# Mutations in a minibinder against a viral lipocalin-domain protein

The target is a lipocalin/cytosolic fatty-acid binding domain-containing protein from Prokaryotic dsDNA virus sp.

Target sequence: MAIDNVQELLEEQLGKRKFDVVTTTAMTSKNYYCIHFLADSAVTTLTCPEAQSGTGSTPSSLERTYTAGTTLFLNVTEIDMSSGLAICYYEQNY

The binder is a 94-residue minibinder that starts as: SAFNIAVVMGMRREGDRVAVSIEIWRREGGDFVLAAVDRATLAKGDDAALRRRIARMRRLLAELAENYPEVMRRAGPPMAAPFRRTLELLEELQ

Computed backbone of the complex, before any changes:
């Protein structure tokens, strides 16, 4: 298996995605599915929908610092950071 | 549909190596608990380590597609960007 073939396959699956550039302004009422941290960031609020209730919850275990280069894959409707810089991607085909 | 899992993928240059990690968090109630962790340090030219990491990523993607098809559909190719970033960091170690 060639490394080049695997890289090409993964890049073809990436697709086009809308995104926001996020720093310390709270982002609410969003529909993000991927968050990529460009700088060391401190997440203070992370609201994630609950399938059973249809409302959001705040998973305190994921409200933490993340080093630059970290990527989260989860559905987020609200993110607030006290410091840092992130690219927050909406759902694919948004 | 909310995600029942969260995937946290990190990669960071550490001198002449790239540190990579994958955390799988499973939703339990209103929070997430850590279900699995995999970490590695990769150097340019260590084809065996890179191939093992690629194989692990493929198994993860297959596992997610089999057990969480809505996550894969909504998030798109969730693993492509972090994997491509890992390859970029390895190329920068020259």
């Amino acid at each position: 298996m060639a490394i080049d073939n695997v890289q090409e396959l993964l890049e073809e699956q990436l697709g086009k995605r809308k995104f926001d550039v996020v720093t310390t302004t709270a982002m609410t009422s969003k529909n993000y599915y991927c968050i990529h941290f460009l700088a060391d960031s401190a997440v203070t609020t992370l609201t994630c929908p609950e399938a059973q209730s249809g409302t959001g919850s705040t998973p305190s275990s994921l409200e933490r610092t993340y080093t630059a280069g970290t990527t989260l894959f989860l559905n987020v409707t609200e993110i607030d950071m006290s410091s840092g810089l992130a690219i927050c991607y909406y759902e694919q085909n948004y | 549909s909310a995600f029942n899992i969260a995937v946290v993928m990190g990669m960071r240059r550490e001198g002449d190596r790239v540190a990579v990690s994958i955390e799988i968090w499973r939703r339990e109630g209103g929070d997430f608990v850590l279900a699995a962790v995999d970490r590695a340090t990769l150097a340019k030219g260590d084809d065996a380590a890179l191939r093992r990491r690629i194989a692990r990523m493929r198994r993860l993607l297959a596992e997610l597609a089999e057990n969480y098809p809505e996550v894969m559909r909504r998030a798109g190719p969730p693993m492509a960007a972090p994997f491509r970033r890992t390859l970029e960091l390895l190329e920068e170690l020259q």

The site centers on a target strand running from Gly69 to Leu74, which pairs with the binder's first strand. The binder's second and third strands meet the target's Ser57 to Arg64 stretch, and its second helix lies against the target's N-terminal helix.

All structures and outcomes here are computed, so each verdict reflects a prediction about the interface and no laboratory measurement. Every mutant is made from the incumbent, the best binder so far, and compared with it.

## M9S and P78T

Binder Met9 makes a backbone hydrogen bond with target Thr71 and rests on target Phe73, which binder Pro78 grazes. The mutant ranks worse and is set aside. The pose shifts, with Ser9 keeping the backbone bond but losing Phe73, while Thr78 meets that ring and hydrogen-bonds to target Arg17. These gains may not repay the loss of methionine's nonpolar packing.

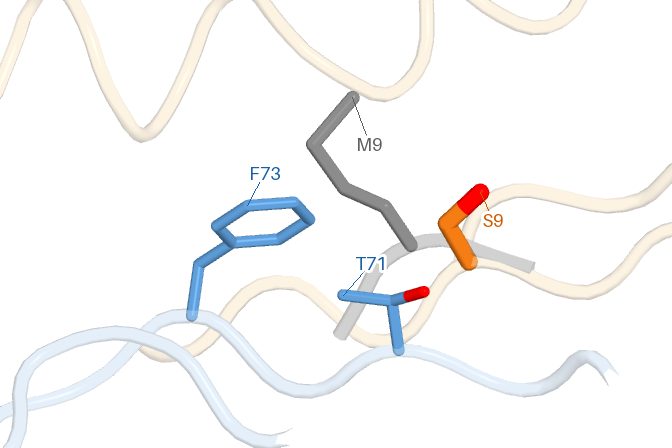
M9S beside target Thr71 and Phe73, with the old side chain gray, the new one orange and target residues blue. Each close-up shows one of several predicted models, with close polar atoms joined by dashes; the text counts only contacts that most of the models share.

## W25V, D31T and A75D

Binder Trp25 covers target Ser61 and Leu62, binder Asp31 hydrogen-bonds to target Ser60 and Ser61, and the backbone of binder Ala75 bonds to target Arg17. The calculation strongly disfavors the mutant and yields no reliable pose. Removing both a large ring and a carboxylate plausibly undermines the hold around Ser61, though the new charge at 75 could also contribute.

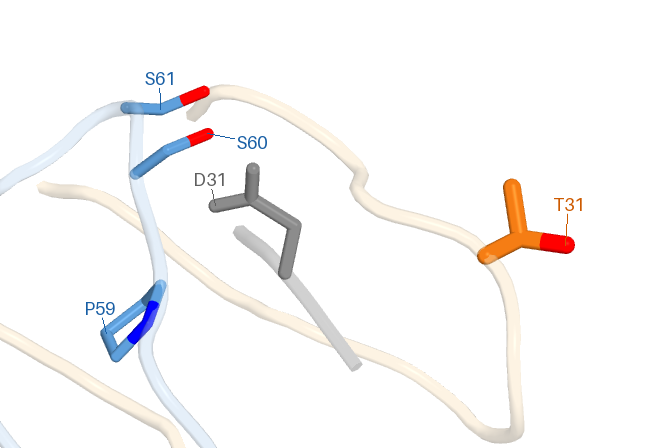
D31T overlaid on the incumbent's pose, with target Pro59, Ser60 and Ser61.

## M9T and M11L

In the binder's first strand, Met9 contacts target Thr71 and Phe73, while Met11 brushes target Ala68 and Gly69. This pair ranks far worse, and its placement is uncertain. Branched side chains may fit the paired strands less well than flexible methionines.

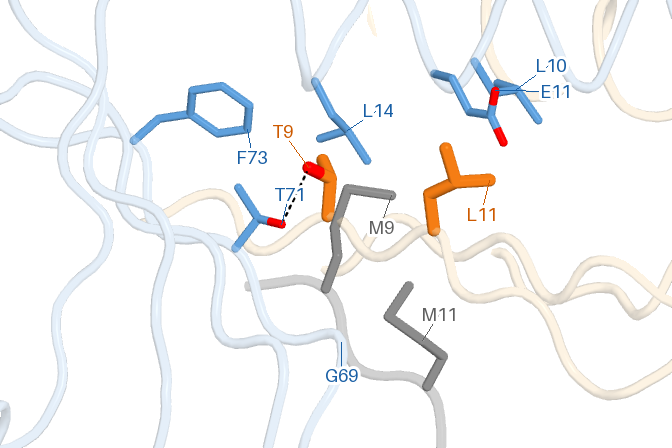
M9T and M11L with target Leu10, Glu11, Leu14, Gly69, Thr71 and Phe73.

## F3W and F32V

Binder Phe3 sits in a loop against target Tyr33, Phe73 and Leu74, and binder Phe32 lies on target Pro59 and Leu62. The mutant underperforms badly in silico, with no dependable pose. Tryptophan may crowd one nonpolar patch, or valine may underfill the other.

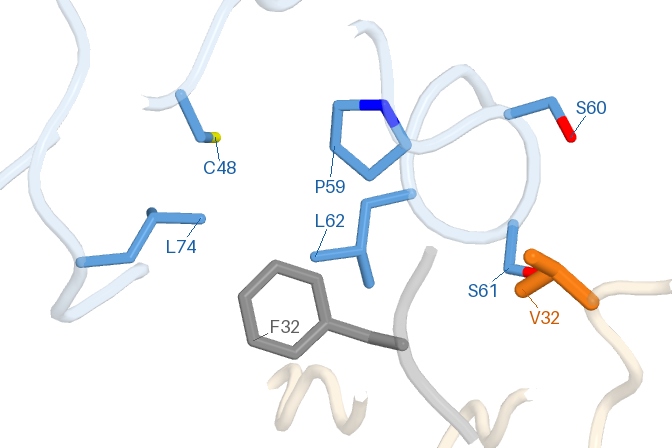
F32V overlaid on the incumbent's pose, near target Pro59, Ser61, Leu62 and Leu74.

## A6G and P78S

Binder Ala6 touches target Leu74, and binder Pro78 lightly meets target Phe73. The result ranks far below the incumbent and cannot be placed with confidence. Both mutations remove nonpolar surface and free the backbone, which could loosen the first strand and second helix.

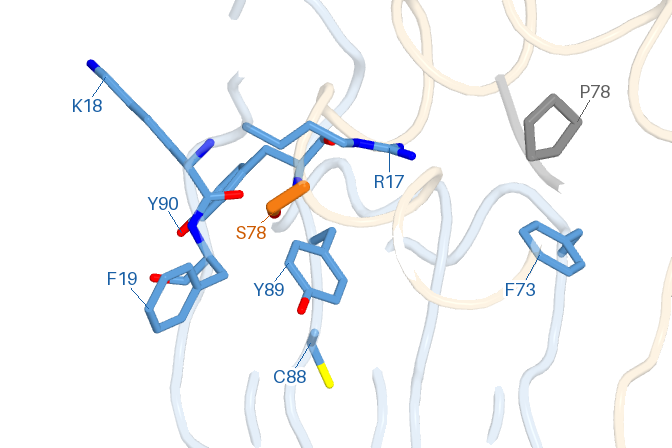
P78S overlaid on the incumbent's pose, near target Arg17, Phe19, Phe73 and Tyr89.

## A6S and R74F

Binder Ala6 rests on target Leu74. Binder Arg74, in the second helix, forms a salt bridge with target Glu91 and hydrogen-bonds to target Tyr33 and the Gln92 backbone. The pair is heavily disfavored by the calculation, leaving no trustworthy contacts to inspect. Phenylalanine's lack of charge is a likely cost, and serine may be a poor neighbor for leucine.

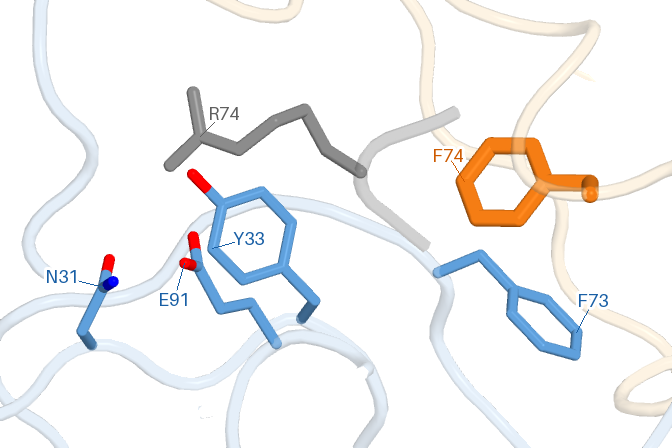
R74F overlaid on the incumbent's pose, with target Asn31, Tyr33, Phe73 and Glu91.

## V7Q and R74Q

Binder Val7 pairs with the backbone of target Phe73 and packs against that residue, while binder Arg74 engages target Tyr33 and Glu91. The mutant ranks far worse, and its pose is unresolved. Glutamine can hydrogen-bond, but probably replaces neither arginine's charge nor valine's compact, strand-favoring shape.

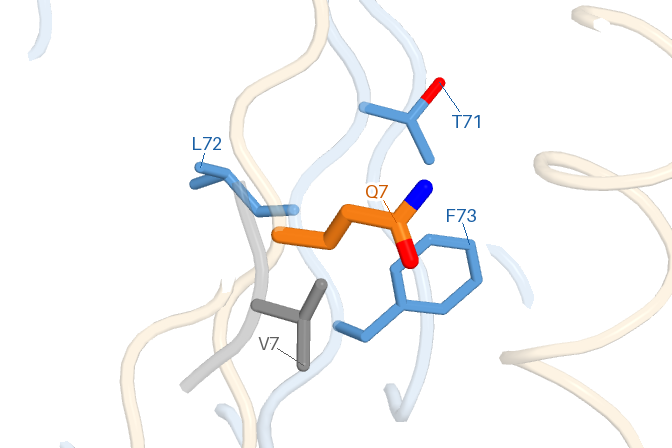
V7Q overlaid on the incumbent's pose, with target Thr71, Leu72 and Phe73.

## E23D and A81V

Binder Glu23, in the second strand, forms a salt bridge with target Arg64, and binder Ala81 just reaches target Leu14. In silico, the mutant underperforms by a wide margin and finds no convincing pose. Aspartate keeps the charge but may be too short for the bridge, and valine suits helices less well than alanine.

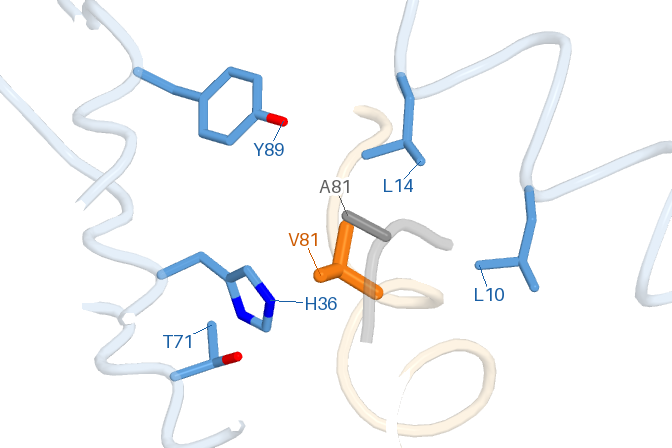
A81V with target Leu10, Leu14, His36, Thr71 and Tyr89.

## M11F, E23L and A80D

On the binder, Met11 skims target Ala68 and Gly69, Glu23 pairs with target Arg64, and Ala80 nestles against target Leu10 and Leu14. The calculation strongly disfavors the combination. No reliable pose emerges, but losing a salt bridge and setting a charge beside leucines are both plausible costs.

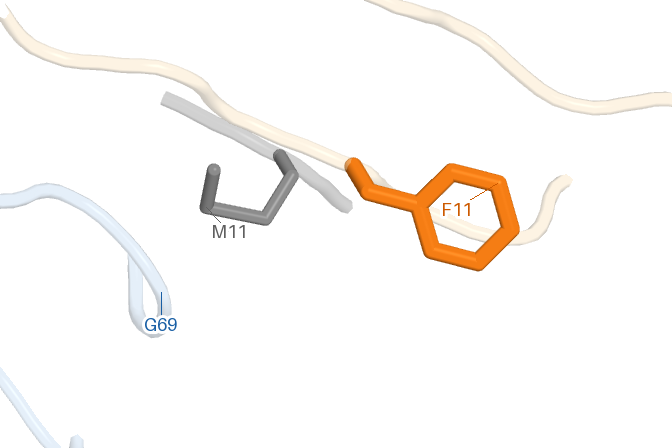
M11F overlaid on the incumbent's pose, beside target Gly69.

## N4D, A81H and P82V

Binder Asn4 is a loop residue with no steady target contact. In the binder's second helix, Ala81 grazes target Leu14, and Pro82 sits on target Thr71 and Phe73. The mutant ranks better and becomes the incumbent.

His81 now packs against Leu14, Val82 keeps Thr71, and Asp4 lightly touches target Glu50 and Ala51. Nearby, binder Ala75 gains target Phe73, and binder Arg74 and Pro78 reach target Arg17. Replacing a proline may let the helix settle more favorably, although no single mutation can be credited.

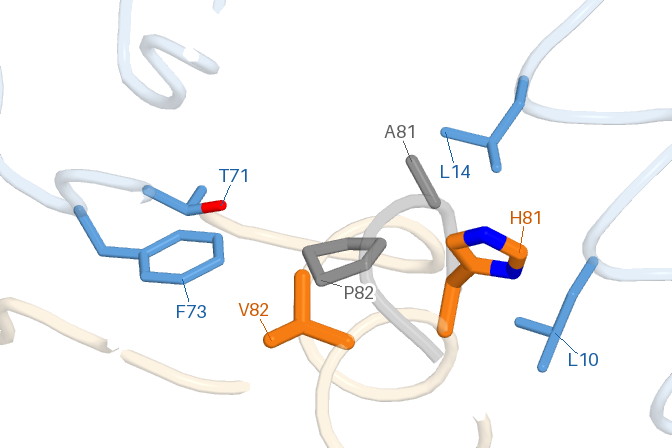
P82V and A81H with target Leu10, Leu14, Thr71 and Phe73.

## D31L and E88N

Binder Asp31 hydrogen-bonds to the backbone and side chains of target Ser60 and Ser61, whereas binder Glu88 has no consistent target partner. Against the new incumbent, this mutant ranks far worse and has no settled pose. Leucine's side chain cannot accept hydrogen bonds, making D31L the likelier cause.

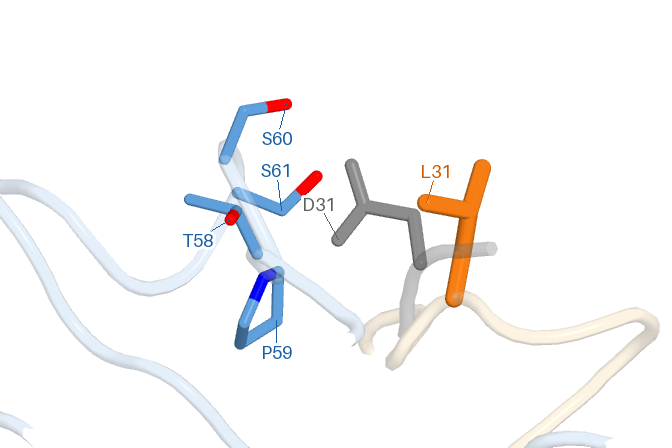
D31L overlaid on the incumbent's pose, with target Thr58, Pro59, Ser60 and Ser61.

## R74M and V82Y

Binder Arg74 now forms salt bridges with target Glu50 and Glu91, and binder Val82 lies against target Thr71. The mutant underperforms severely in silico, and its position is uncertain. Methionine offers length without the charge these glutamates seem to favor, and tyrosine may be too bulky at 82.

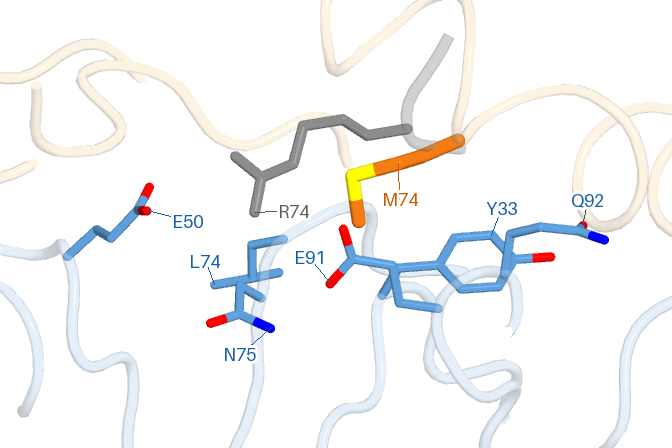
R74M among target Tyr33, Glu50, Leu74, Asn75, Glu91 and Gln92.

## P77Y and H81F

Binder Pro77 and His81 face the target's N-terminal helix, touching Gln13 and Leu14 respectively. This pair is sharply disfavored by the calculation. The new rings might crowd the meeting of the helices, but without a credible pose the contacts offer no explanation.

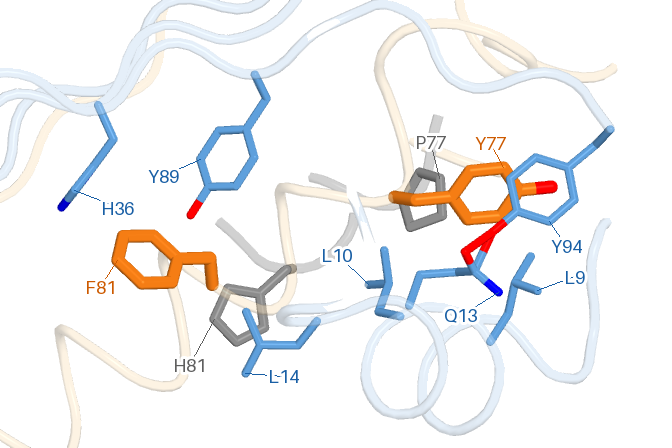
P77Y and H81F near target Leu9, Leu10, Gln13 and Leu14.

## M9N, R27V and R74I

On the binder, Met9 contacts target Thr71 and Phe73, Arg27 hydrogen-bonds to target Ala51 and Ser57, and Arg74 bridges target Glu50 and Glu91. The mutant ranks far worse, with no dependable placement. Short nonpolar side chains cannot reproduce the arginines' polar contacts. Every mutant that neutralizes position 74 fares poorly, suggesting that its charge matters, though each carries other mutations.

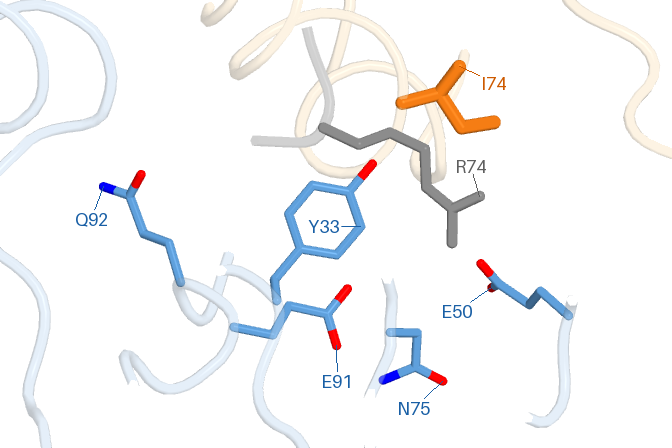
R74I with target Tyr33, Glu50, Asn75, Glu91 and Gln92.

## V71Y and H81A

In the binder's second helix, Val71 only brushes target Tyr33, while His81 leans on target Leu14. The mutant outperforms the incumbent in silico, and both mutations are carried forward.

Binder Tyr71 hydrogen-bonds to the backbone of target Phe73, and the restored Ala81 grazes target Leu10. Binder Ser1 also gains a bond to the backbone of target Glu50. Tyrosine's reach and hydroxyl plausibly help, and histidine at 81 appears dispensable in this setting.

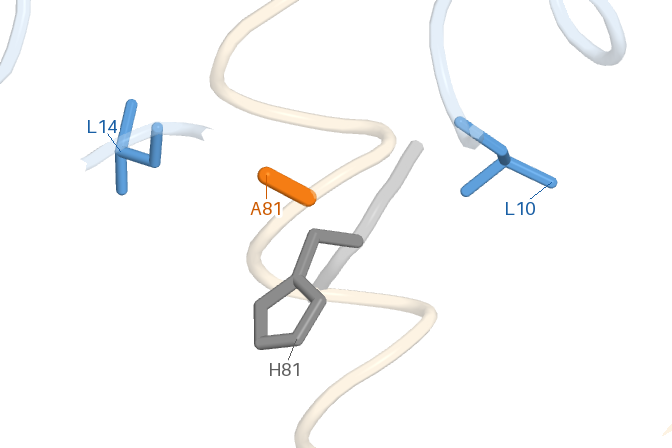
H81A beside target Leu10 and Leu14.

## W25Y, F32R and F83L

Binder Trp25 touches target Leu62. Binder Phe32 sits among target Ala51, Pro59, Leu62 and Leu74, with a backbone bond to target Ser61, while binder Phe83 now has no steady contact. The calculation strongly disfavors the mutant.

In the shifted pose, Tyr25 still meets Leu62, Leu83 stays unengaged, and Arg32 retains only Leu62. Binder Asp31 also loses contacts with Ser61. Putting a charged side chain into phenylalanine's nonpolar pocket is the likeliest cause.

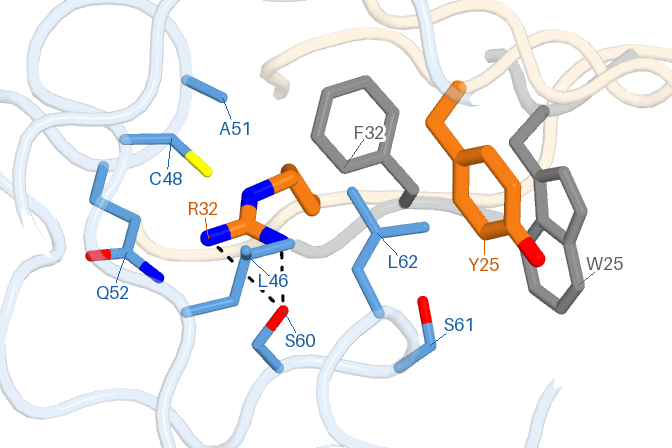
F32R and W25Y near target Ala51, Ser60, Ser61 and Leu62.

## G10S and A75V

Binder Gly10, in the first strand, makes glancing contact with target Gly69 and Thr70, as binder Ala75 does with target Phe73. Favored by the calculation, this mutant takes over as incumbent.

Ser10 packs against Thr70 and hydrogen-bonds to it. Binder Val75 and Tyr71 both press on Phe73, though binder Val82 loses target Thr71. Each modest enlargement seems to match its surroundings, with a hydroxyl beside threonine and nonpolar bulk beside a ring, but their separate contributions are unknown.

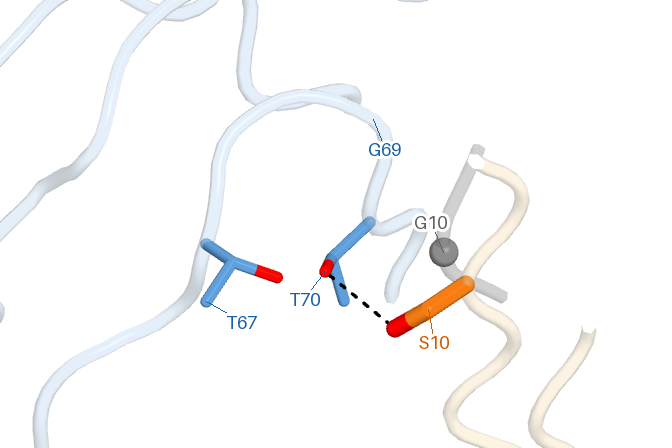
G10S with target Thr67, Gly69 and Thr70.

## S1T, F3I and M9L

Binder Ser1 bonds to the backbone of target Glu50, binder Phe3 lies against target Glu50, Leu74 and Asn75, and binder Met9 pairs with target Thr71. The mutant ranks worse and is dropped.

Thr1 loses the hydrogen bond, while Ile3 gains a backbone bond with Glu50 but gives up Leu74 and Asn75. Leu9 preserves the strand pairing. Reduced packing at position 3 may be responsible, along with the lost contact between binder Pro78 and target Phe73.

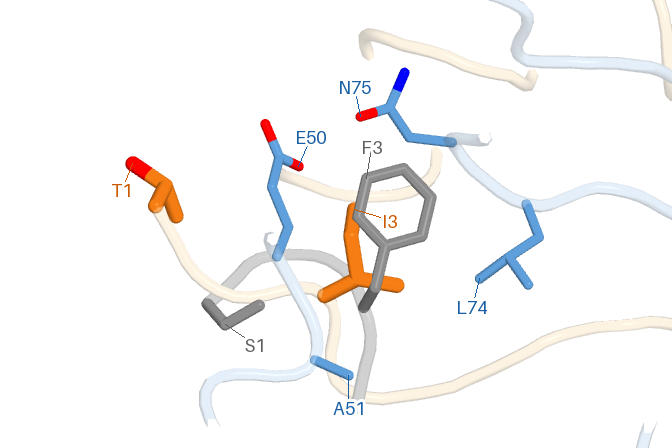
F3I and S1T with target Glu50, Ala51, Leu74 and Asn75.

## R13I and D31H

Binder Arg13 scarcely reaches target Met1, while binder Asp31 rests on target Pro59 and hydrogen-bonds to target Ser60 and Ser61. The mutant underperforms in silico, so the incumbent stays. Ile13 has no steady contact, and His31 leaves those partners to lie against target Ser57. As with threonine and leucine here, losing the compact carboxylate is the probable cost.

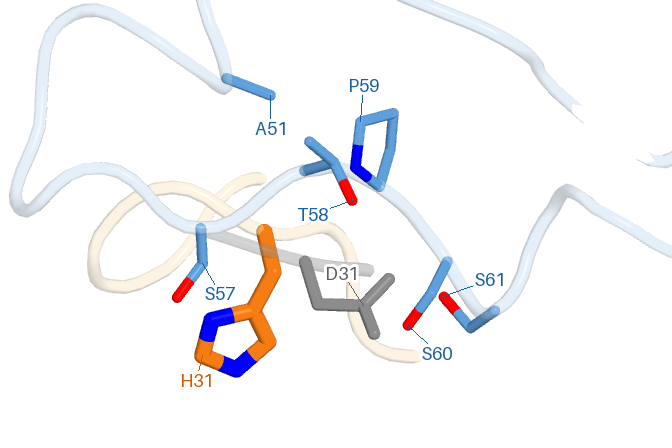
D31H with target Ala51, Ser57, Thr58, Pro59, Ser60 and Ser61.

## The resulting design and the target's preferences

The best design overall is the G10S and A75V mutant, which also carries N4D, V71Y and P82V, with position 81 back at alanine. It ranks far better than the start, and its interface is predicted with confidence.

Final sequence: SAFDIAVVMSMRREGDRVAVSIEIWRREGGDFVLAAVDRATLAKGDDAALRRRIARMRRLLAELAENYPEYMRRVGPPMAAVFRRTLELLEELQ

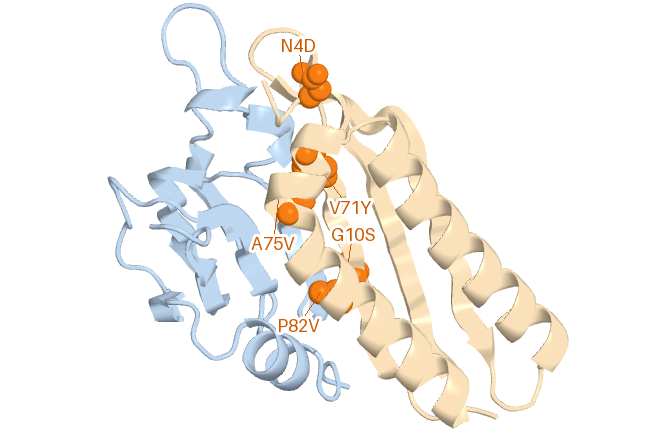
The final complex, with the target pale blue, the binder pale orange and side chains that differ from the start as orange spheres.

The predictions favor a binder strand whose positions 7, 9 and 11 pair with the backbone of target Phe73, Thr71 and Gly69, with a small hydroxyl side chain at 10 for target Thr70. They also favor surrounding target Phe73 with nonpolar surface, supplied by binder Val7, Tyr71, Val75, Pro78, Met79 and Val82. On the flanks, aromatic binder residues are preferred: Phe3 near target Leu74, and Trp25 and Phe32 around target Leu62.

The favored polar anchors are binder Asp31 for target Ser60 and Ser61, binder Glu23 for target Arg64, and binder Arg74 for target Glu50 and Glu91. The calculations argue against replacing these anchors or Met9, shrinking the aromatics, or putting charge into the nonpolar patches. Because every mutant combines mutations, these preferences for individual positions remain inferences.